Side-chain substitutions in a nanobody against a Flavobacterium recombinase domain-containing protein

The surface this nanobody covers is mostly helical and rich in lysine. Positively charged side chains cluster at either end, and between them lies a stretch of small hydrophobic and polar residues. The target is a recombinase domain-containing protein from Flavobacterium, and the sequence used may be just one domain of it. All structures and effects on binding described here come from computational prediction, and none has been measured.

Target sequence: MINDNQKDTIISVLGKHYSPKIIEYLNKKKICNSNGNPFSSASIQKIVSGIQKNDIVELQIVNLVTAVKKRNEKTAKKLQTLL

Starting nanobody sequence: QVQLVESGGGVVQAGGSLRLSCAASGSNFELTQSAWYRQAPGNVRRLVAAILLDVGATNYEDSVRGRFTISRDNAENTVSLQMNSLKPEDTAIYYCNVDAWDDDEDELKDSWGQGTQVTVSS

The predicted pose of the binder on its target:
């Protein structure tokens, strides 16, 4: 399950409107809920808030957040060369 | 660009085992996740197993949990799927999928293998 510190990281990296970004990524990866449908924003919010466990979605969130965090750090380094 | 080579598919009787392998090659890439998908006749491609390469965390679809094992070989940059207790419903084309950081485009990209047929006869 996602804890409060992990939730804060997800919001810091993806923003307060993280659900559409996670859903877009899951759809790209062809990952569906148990009914074969895309995950809803409500389901993603429950998972990120630690109310609902979903090992597959949690694993994908870690992969996405880690990648976006690396990109943001590279951009910050590049912008610093302008100073 | 990441290039993927899948191997290990074939025909096996129910109750048997197969081991699929996926070797990644190319330049300027860092793999973050590897996965196996499958597509049975008349169905869409679905995730079977995934592994995060930095921490080794794994996940499986319910129908294969306890029978299939995804693993990595750091020395060969290879991800494998050990498939035990195979059933006729496991018959499908199996695809390797990887996520890799592309340093040149500064983004996370995925790549797919060409697929390998697994056929489980009753």
């Amino acid at each position: 399950m996602i804890n409060d510190n992990q939730k804060d990281t997800i919001i810091s990296v993806l923003g307060k409107h993280y659900s559409p970004k996670i859903i877009e990524y899951l759809n790209k990866k062809k990952i569906c809920n148990s009914n074969g449908n895309p995950f809803s924003s409500a389901s993603i919010q429950k998972i990120v808030s630690g109310i609902q466990k979903n090992d597959i979605v949690e694993l994908q969130i870690v992969n996405l957040v880690t990648a976006v965090k690396k990109r943001n750090e590279k951009t910050a380094k590049k912008l610093q060369t302008l100073l | 660009q990441v290039q993927l080579v899948e191997s290990g598919g074939g025909v096996v009787q129910a109750g048997g085992s197969l081991r699929l392998s996926c070797a990644a090659s190319g330049s300027n890439f860092e793999l973050t996740q590897s996965a196996w998908y499958r597509q049975a006749p008349g169905n869409v491609r679905r995730l079977v197993a995934a592994i995060l390469l930095d921490v080794g965390a794994t996940n499986y679809e319910d129908s294969v949990r306890g029978r299939f094992t995804i693993s990595r070989d750091n020395a060969e940059n290879t991800v494998s799927l050990q498939m035990n207790s195979l059933k006729p419903e496991d018959t499908a084309i199996y695809y390797c999928n990887v996520d890799a950081w592309d340093d040149d485009e500064d983004e996370l990209k995925d790549s797919w293998g060409q697929g390998t047929q697994v056929t489980v006869s009753s």

Residues are numbered sequentially along each chain, without an antibody numbering scheme. In the starting model, the binder's framework rests against target K29, K30, I31 and I56. CDR1 and CDR2 cover the middle of the site, around target L59, Q60 and N63, while CDR3 stretches from target K29 to K74. Each candidate carries one substitution in the binder and is compared with the working design, the best sequence so far.

Swap in D103E, and the binder is predicted to bind much like the working design. In CDR3, D103 forms a salt bridge with target K74. The longer glutamate keeps that bridge and also reaches target K70. The added pairing brings no evident gain, perhaps because exposed charges are already well satisfied by water, and D103 stays.

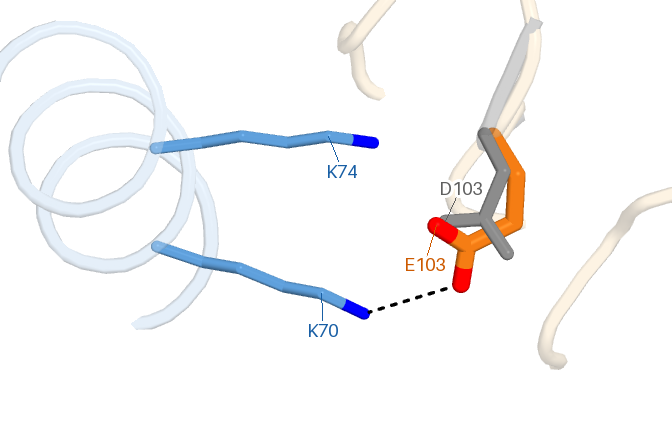
D103E beside target K70 and K74, with the old side chain gray, the new one orange and target residues blue. Throughout, dashed lines are the polar contacts of just the one model drawn; the text goes by what most predictions agree on, which may be fewer bonds.

In terms of predicted binding, L108V is neither a gain nor a loss. L108, also in CDR3, lies against target Y25 and A67, whereas the shorter valine reaches only A67. Nearby, binder W101 trades target A67 for K74, binder T32 loses its hydrogen bond to target N63, and binder D99 fits less closely against target K29. The interface seems able to absorb this rearrangement, and leucine is retained.

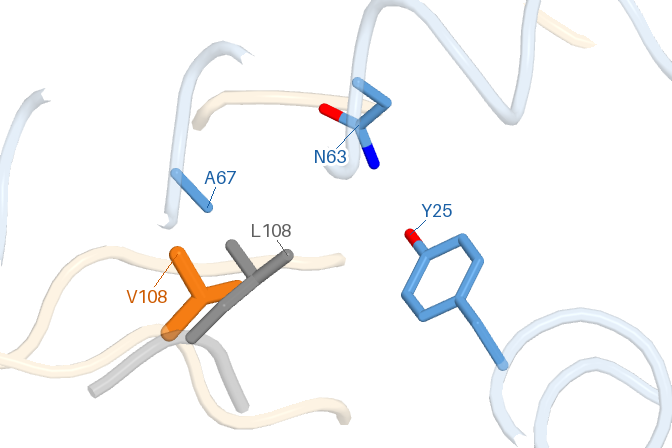
L108V with target Y25, N63 and A67.

The substitution D103T is made, and the computed outcome is essentially no change. Threonine has no charge, so the salt bridge to target K74 gives way to a hydrogen bond involving the backbone. In this design, the charge at position 103 appears dispensable. The working design is unchanged.

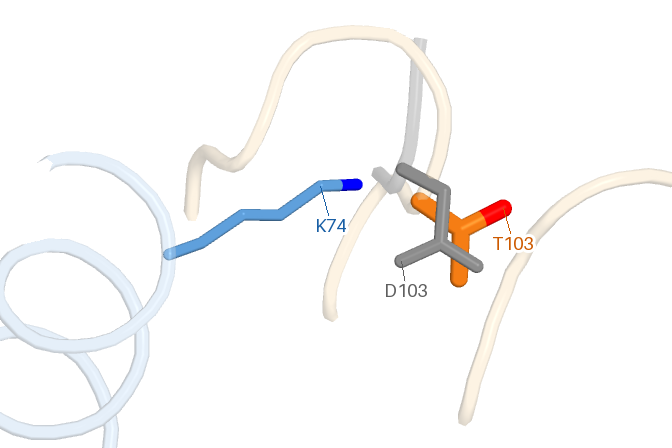
D103T with target K74.

Modeling suggests that with W101K the binder loses affinity for the target. The large ring of W101 in CDR3 covers target A67 and the side chain of R71. The lysine variant cannot be placed reliably, so its contacts are unknown. A reasonable inference is that it gives up hydrophobic surface while bringing a positive charge to an already positive region. It is set aside.

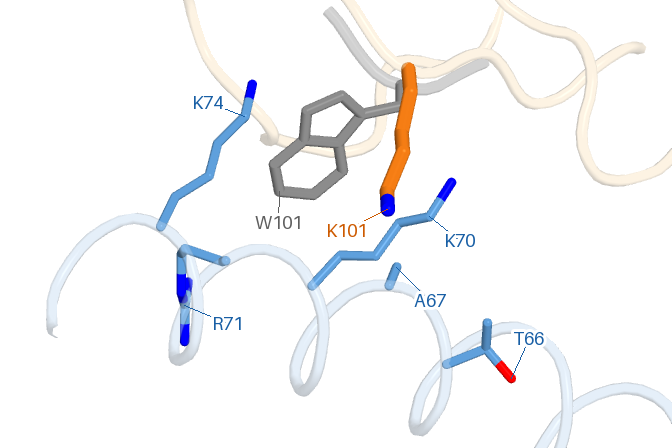
W101K laid onto the earlier design's pose, near target A67, K70, R71 and K74.

For D110K, the predicted verdict is unfavorable. D110 in CDR3 only grazes target K28 and K29, and the variant yields no trustworthy arrangement of the complex. Charges act over a distance, however, so replacing an acid with a lysine near these target lysines probably turns attraction into repulsion. Aspartate stays.

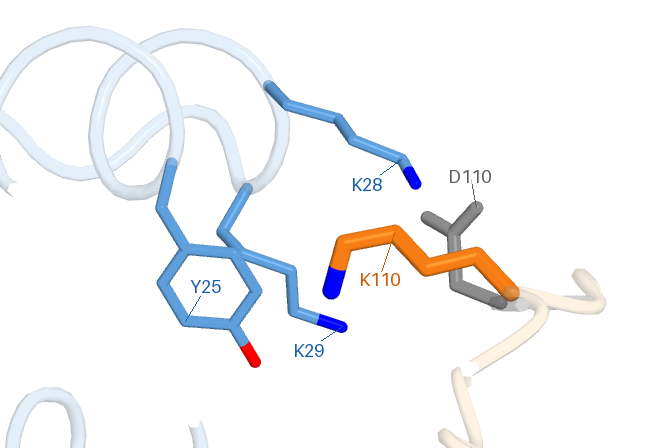
D110K laid onto the earlier design's pose, near target Y25, K28 and K29.

The Q33N mutant looks like a step backward in the model. Q33 in CDR1 hydrogen-bonds to target Q60 and rests against target N63. Asparagine offers the same amide on a side chain one carbon shorter, which may leave it out of reach of its partner. With the variant's position on the target uncertain, this remains a conjecture. Glutamine is kept.

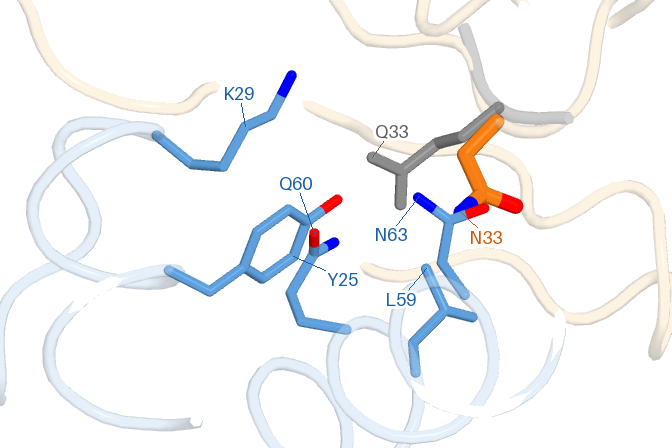
Q33N laid onto the earlier design's pose, near target L59, Q60 and N63.

Swap in W101L, and the binder is expected to bind about as well as before. Leucine gives up the tryptophan's contacts with target A67 and R71 and settles against target K70, whose hydrocarbon stem can partner a nonpolar group. Set beside the lysine result, this suggests that hydrophobic bulk matters more here than the aromatic ring itself. W101 remains in the working design.

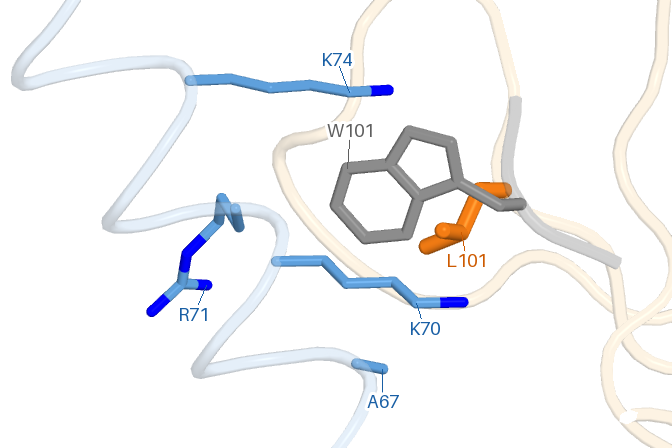
W101L with target A67, K70, R71 and K74.

In terms of predicted binding, N97P is a step backward. N97, at the base of CDR3, hydrogen-bonds to target K29, and the proline variant has no dependable binding geometry. Proline lacks the side-chain amide and also constrains the backbone, so either the lost bond or a distorted loop could be responsible. The substitution is dropped.

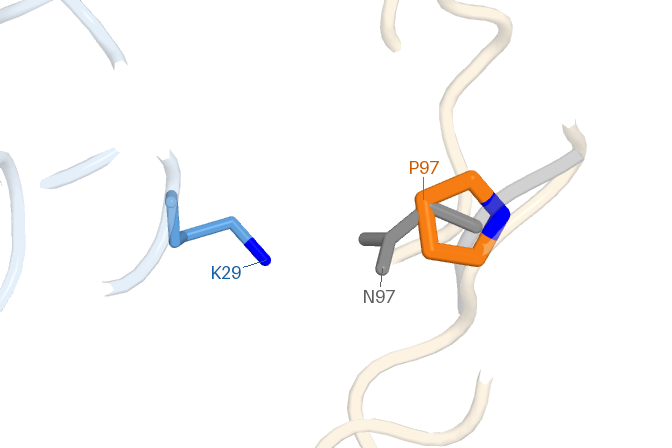
N97P with target K29.

With the substitution D99E, the computed outcome is no real change. D99 in CDR3 forms a salt bridge with target K29 and hydrogen-bonds to target Y25 and N63. Glutamate preserves these bonds while leaning on Y25 instead of K29, and binder D110 gains a salt bridge to K29. In exchange, binder T32 and Q33 lose contact with target N63, and binder L52 with target V62. The shifts may roughly cancel, and D99 stays.

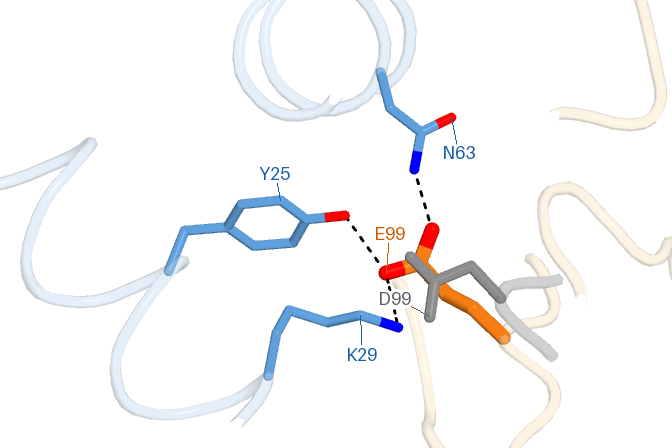
D99E with target Y25, K29 and N63.

Modeling suggests that with D106L the binder gains affinity for the target. D106 in CDR3 forms a salt bridge with target K74, and leucine replaces this with nonpolar contact against the same lysine. Since binder D103 already pairs with the charge of K74, covering the hydrocarbon stem may be worth more than offering another acid. D106L enters the working design.

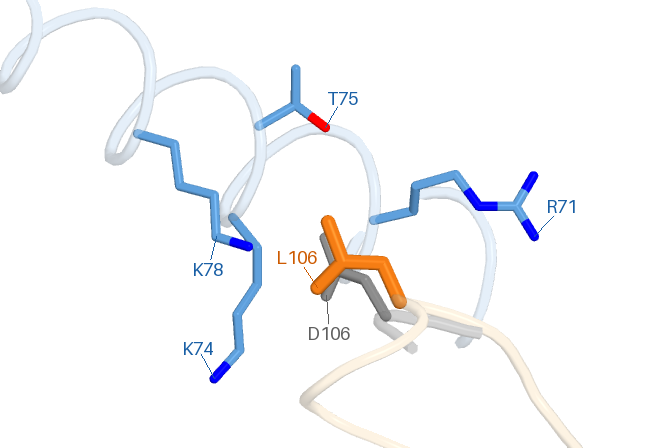
D106L with target R71, K74, T75 and K78.

For A57Q, the predicted verdict is neutral. A57 in CDR2 scarcely reaches target L59, while the longer glutamine lies against it. A polar side chain may simply gain little from touching a leucine. The working design keeps A57.

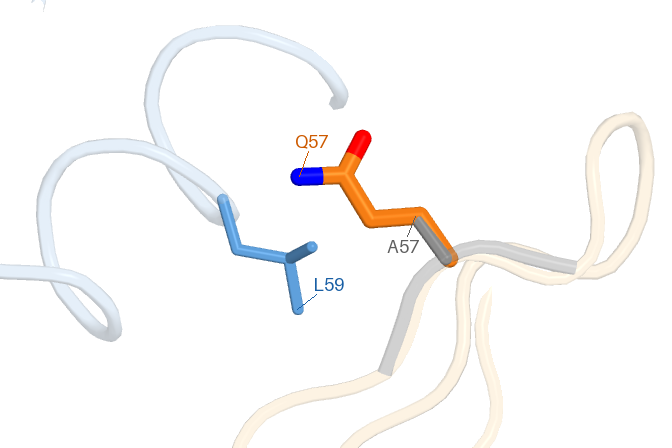
A57Q with target L59.

The D99T mutant looks like a step backward in predicted binding. Threonine manages a hydrogen bond to target K29 but loses the salt bridge and the bonds to target Y25 and N63. Binder L52 also slips away from target V62. Because glutamate is tolerated, the position seems to need a carboxylate able to link these partners. D99 is retained.

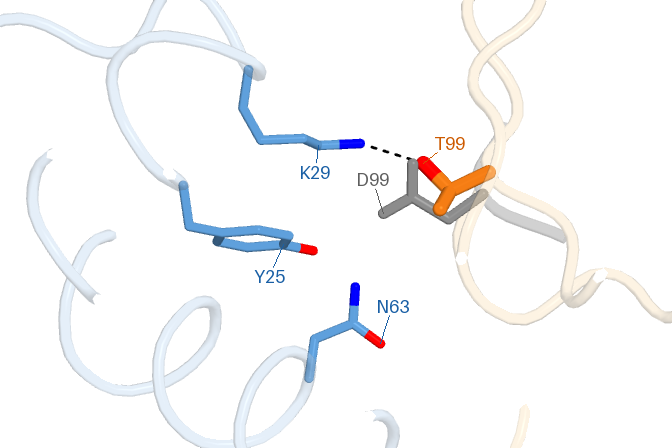
D99T with target Y25, K29 and N63.

Swap in L106N, and the result is a weaker binder by prediction. Asparagine still touches target K74, adds contact with target R71 and hydrogen-bonds to its backbone. Elsewhere, binder D110 gains a salt bridge to target K28, while binder D103 exchanges its bridge to K74 for a backbone hydrogen bond. Leucine thus outperforms both aspartate and asparagine, which are similar to it in size, pointing to nonpolar character as the useful property. L106 stays.

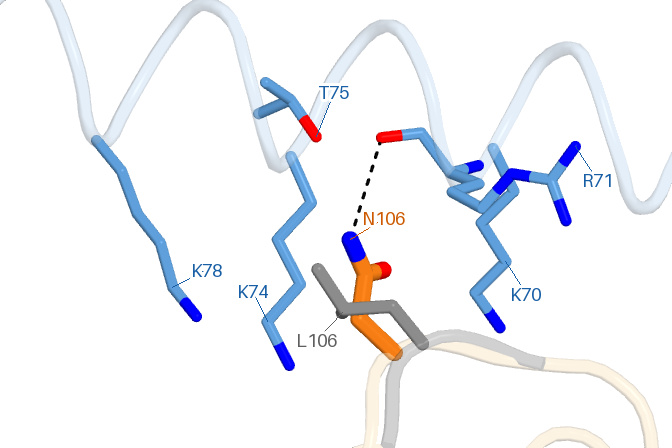
L106N with target K70, R71, K74, T75 and K78.

In terms of predicted binding, W101S is a large step backward. In the current working design, W101 spreads across target A67, K70 and R71. The model cannot settle on a placement for the serine variant, whose small polar side chain could cover little of that surface. This agrees with the hydrophobic requirement inferred from lysine and leucine, and tryptophan is kept.

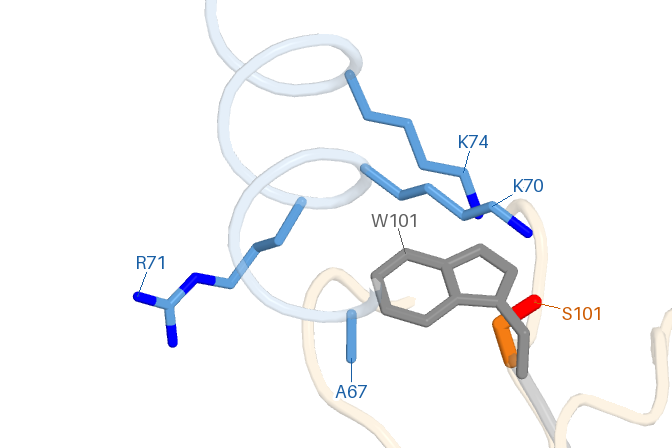
W101S with target A67, K70, R71 and K74.

The substitution D99E is made again, now alongside L106, and the computed outcome is no appreciable change. Glutamate maintains the bonds to target Y25, K29 and N63, while binder T32, Q33 and L52 lose the same contacts as before. Either acid appears to serve, and the working design keeps aspartate.

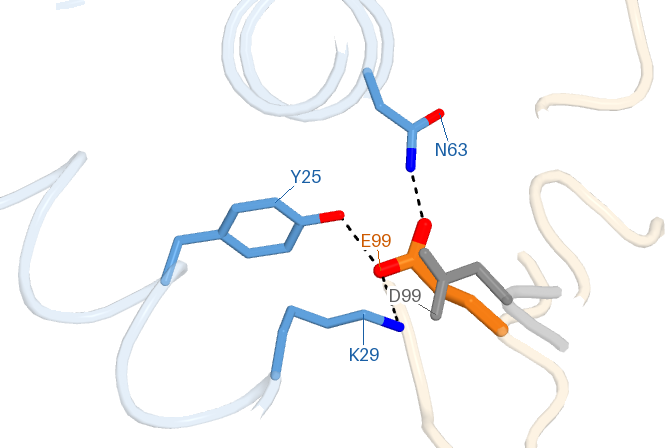
D99E in the L106 background, with target Y25, K29 and N63.

Modeling suggests that with L53M the binder gains a great deal of affinity. Neither leucine nor methionine at this CDR2 position touches the target consistently. Elsewhere, binder Q33 gains contact with target L59, and binder L108 loses contact with target Y25. These small shifts do not explain so large an effect, although methionine might alter how CDR2 sits against the neighboring loop. L53M is carried forward.

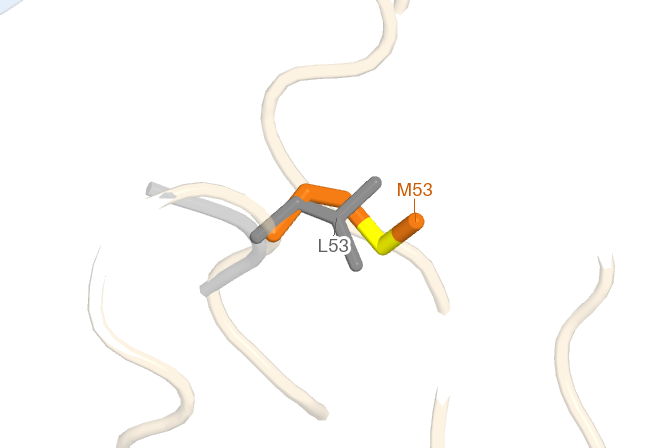
L53M, with no target residue close enough to be drawn.

For L52Y, the predicted verdict is strongly unfavorable. L52 in CDR2 nestles against target L59, V62 and N63 in the middle of the site. No credible complex emerges with tyrosine, whose larger, rigid ring may not fit the space that leucine fills. L52 is retained.

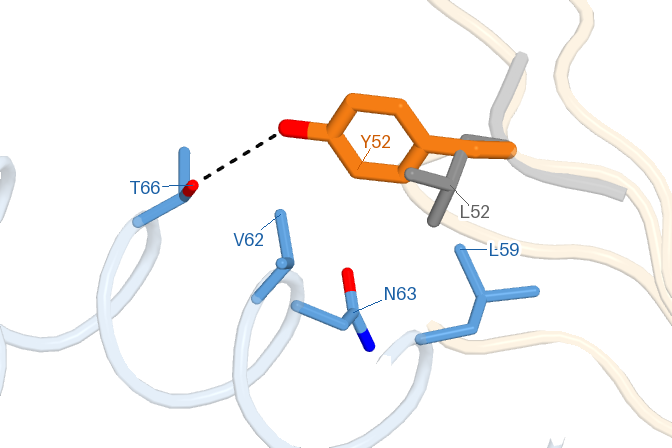
L52Y with target L59, V62, N63 and T66.

The D103E mutant, now built with L106 and M53, looks like a step backward in the model. Here D103 both lies against target K74 and forms a salt bridge with it. Glutamate keeps the bridge but loses the close fit, and it does not pair with target K70 as it did earlier. That may be why a previously neutral substitution now carries a cost, and it shows that tolerance can depend on the rest of the design. D103 stays.

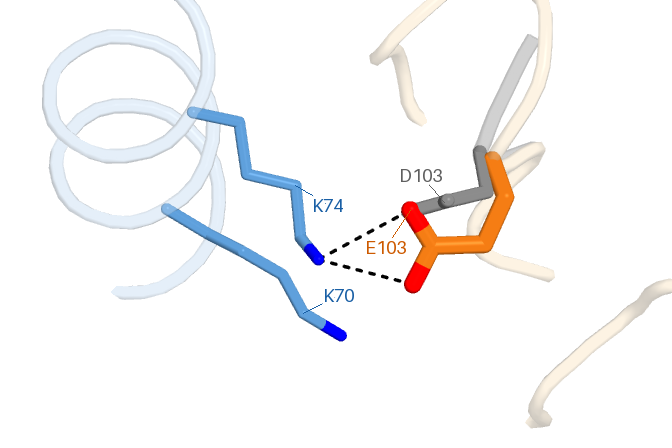
D103E in the L106 and M53 background, with target K70 and K74.

Swap in K109E, and the binder is predicted to bind much like the working design. Neither residue at this CDR3 position makes lasting contact with the target, though binder Q33 loses its contact with target L59. Adding negative charge evidently need not help, even against a lysine-rich surface, when the side chain has no partner. K109 is kept.

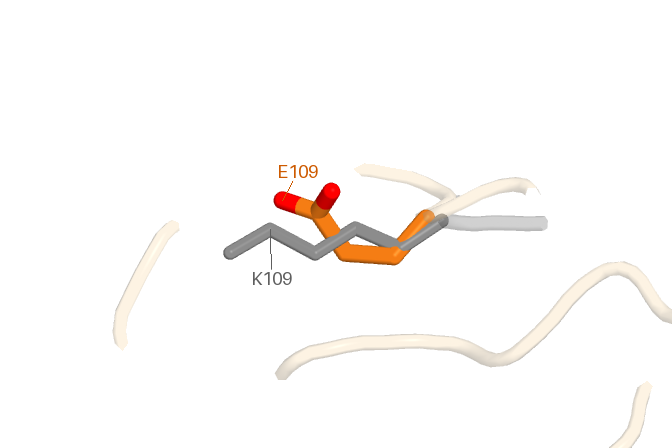
K109E, with no target residue close enough to be drawn.

The best design overall carries D106L and L53M. It is predicted to bind far better than the starting nanobody, and its modeled interface is moderately confident.

Final nanobody sequence: QVQLVESGGGVVQAGGSLRLSCAASGSNFELTQSAWYRQAPGNVRRLVAAILMDVGATNYEDSVRGRFTISRDNAENTVSLQMNSLKPEDTAIYYCNVDAWDDDELELKDSWGQGTQVTVSS

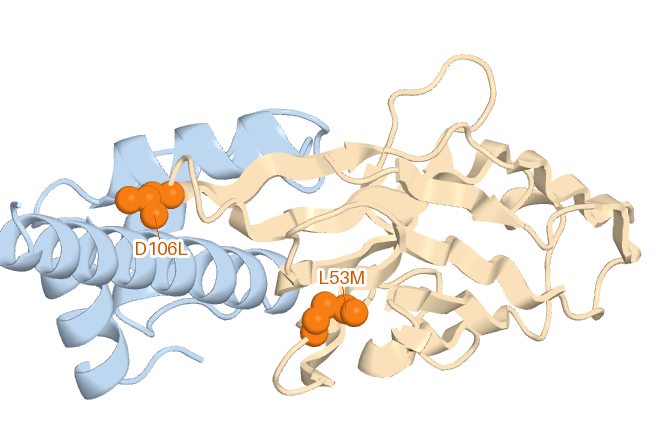
The whole final complex, with the target pale blue, the binder pale orange and the side chains that differ from the start as orange spheres.

The predictions favor a binder that meets each part of this surface with a different chemistry. Around target Y25, K29 and N63, they favor an acid at binder position 99, either aspartate or glutamate, with N97 also bonding to K29. In the middle, they favor the reach of binder Q33 toward target Q60 and the compact L52 against target L59 and V62. Methionine is preferred to leucine at binder position 53, for reasons the contacts leave open.

Along the helix bearing target A67, K70, R71 and K74, the predictions favor hydrophobic cover: tryptophan or leucine at binder position 101, and leucine at 106. Aspartate is the safest of the residues tried at 103. Binder E30, T32, Y37, L47, N59 and W112 also contribute contacts, but their preferences are untested.

The changes to avoid, by these predictions, are lysine at binder positions 101 or 110, small polar residues at 101 or 106, threonine at 99, proline at 97, a shorter amide at 33 and a bulky ring at 52. For all its positive charge, this target is predicted to reward well-placed acids combined with nonpolar contact along its lysine and arginine side chains.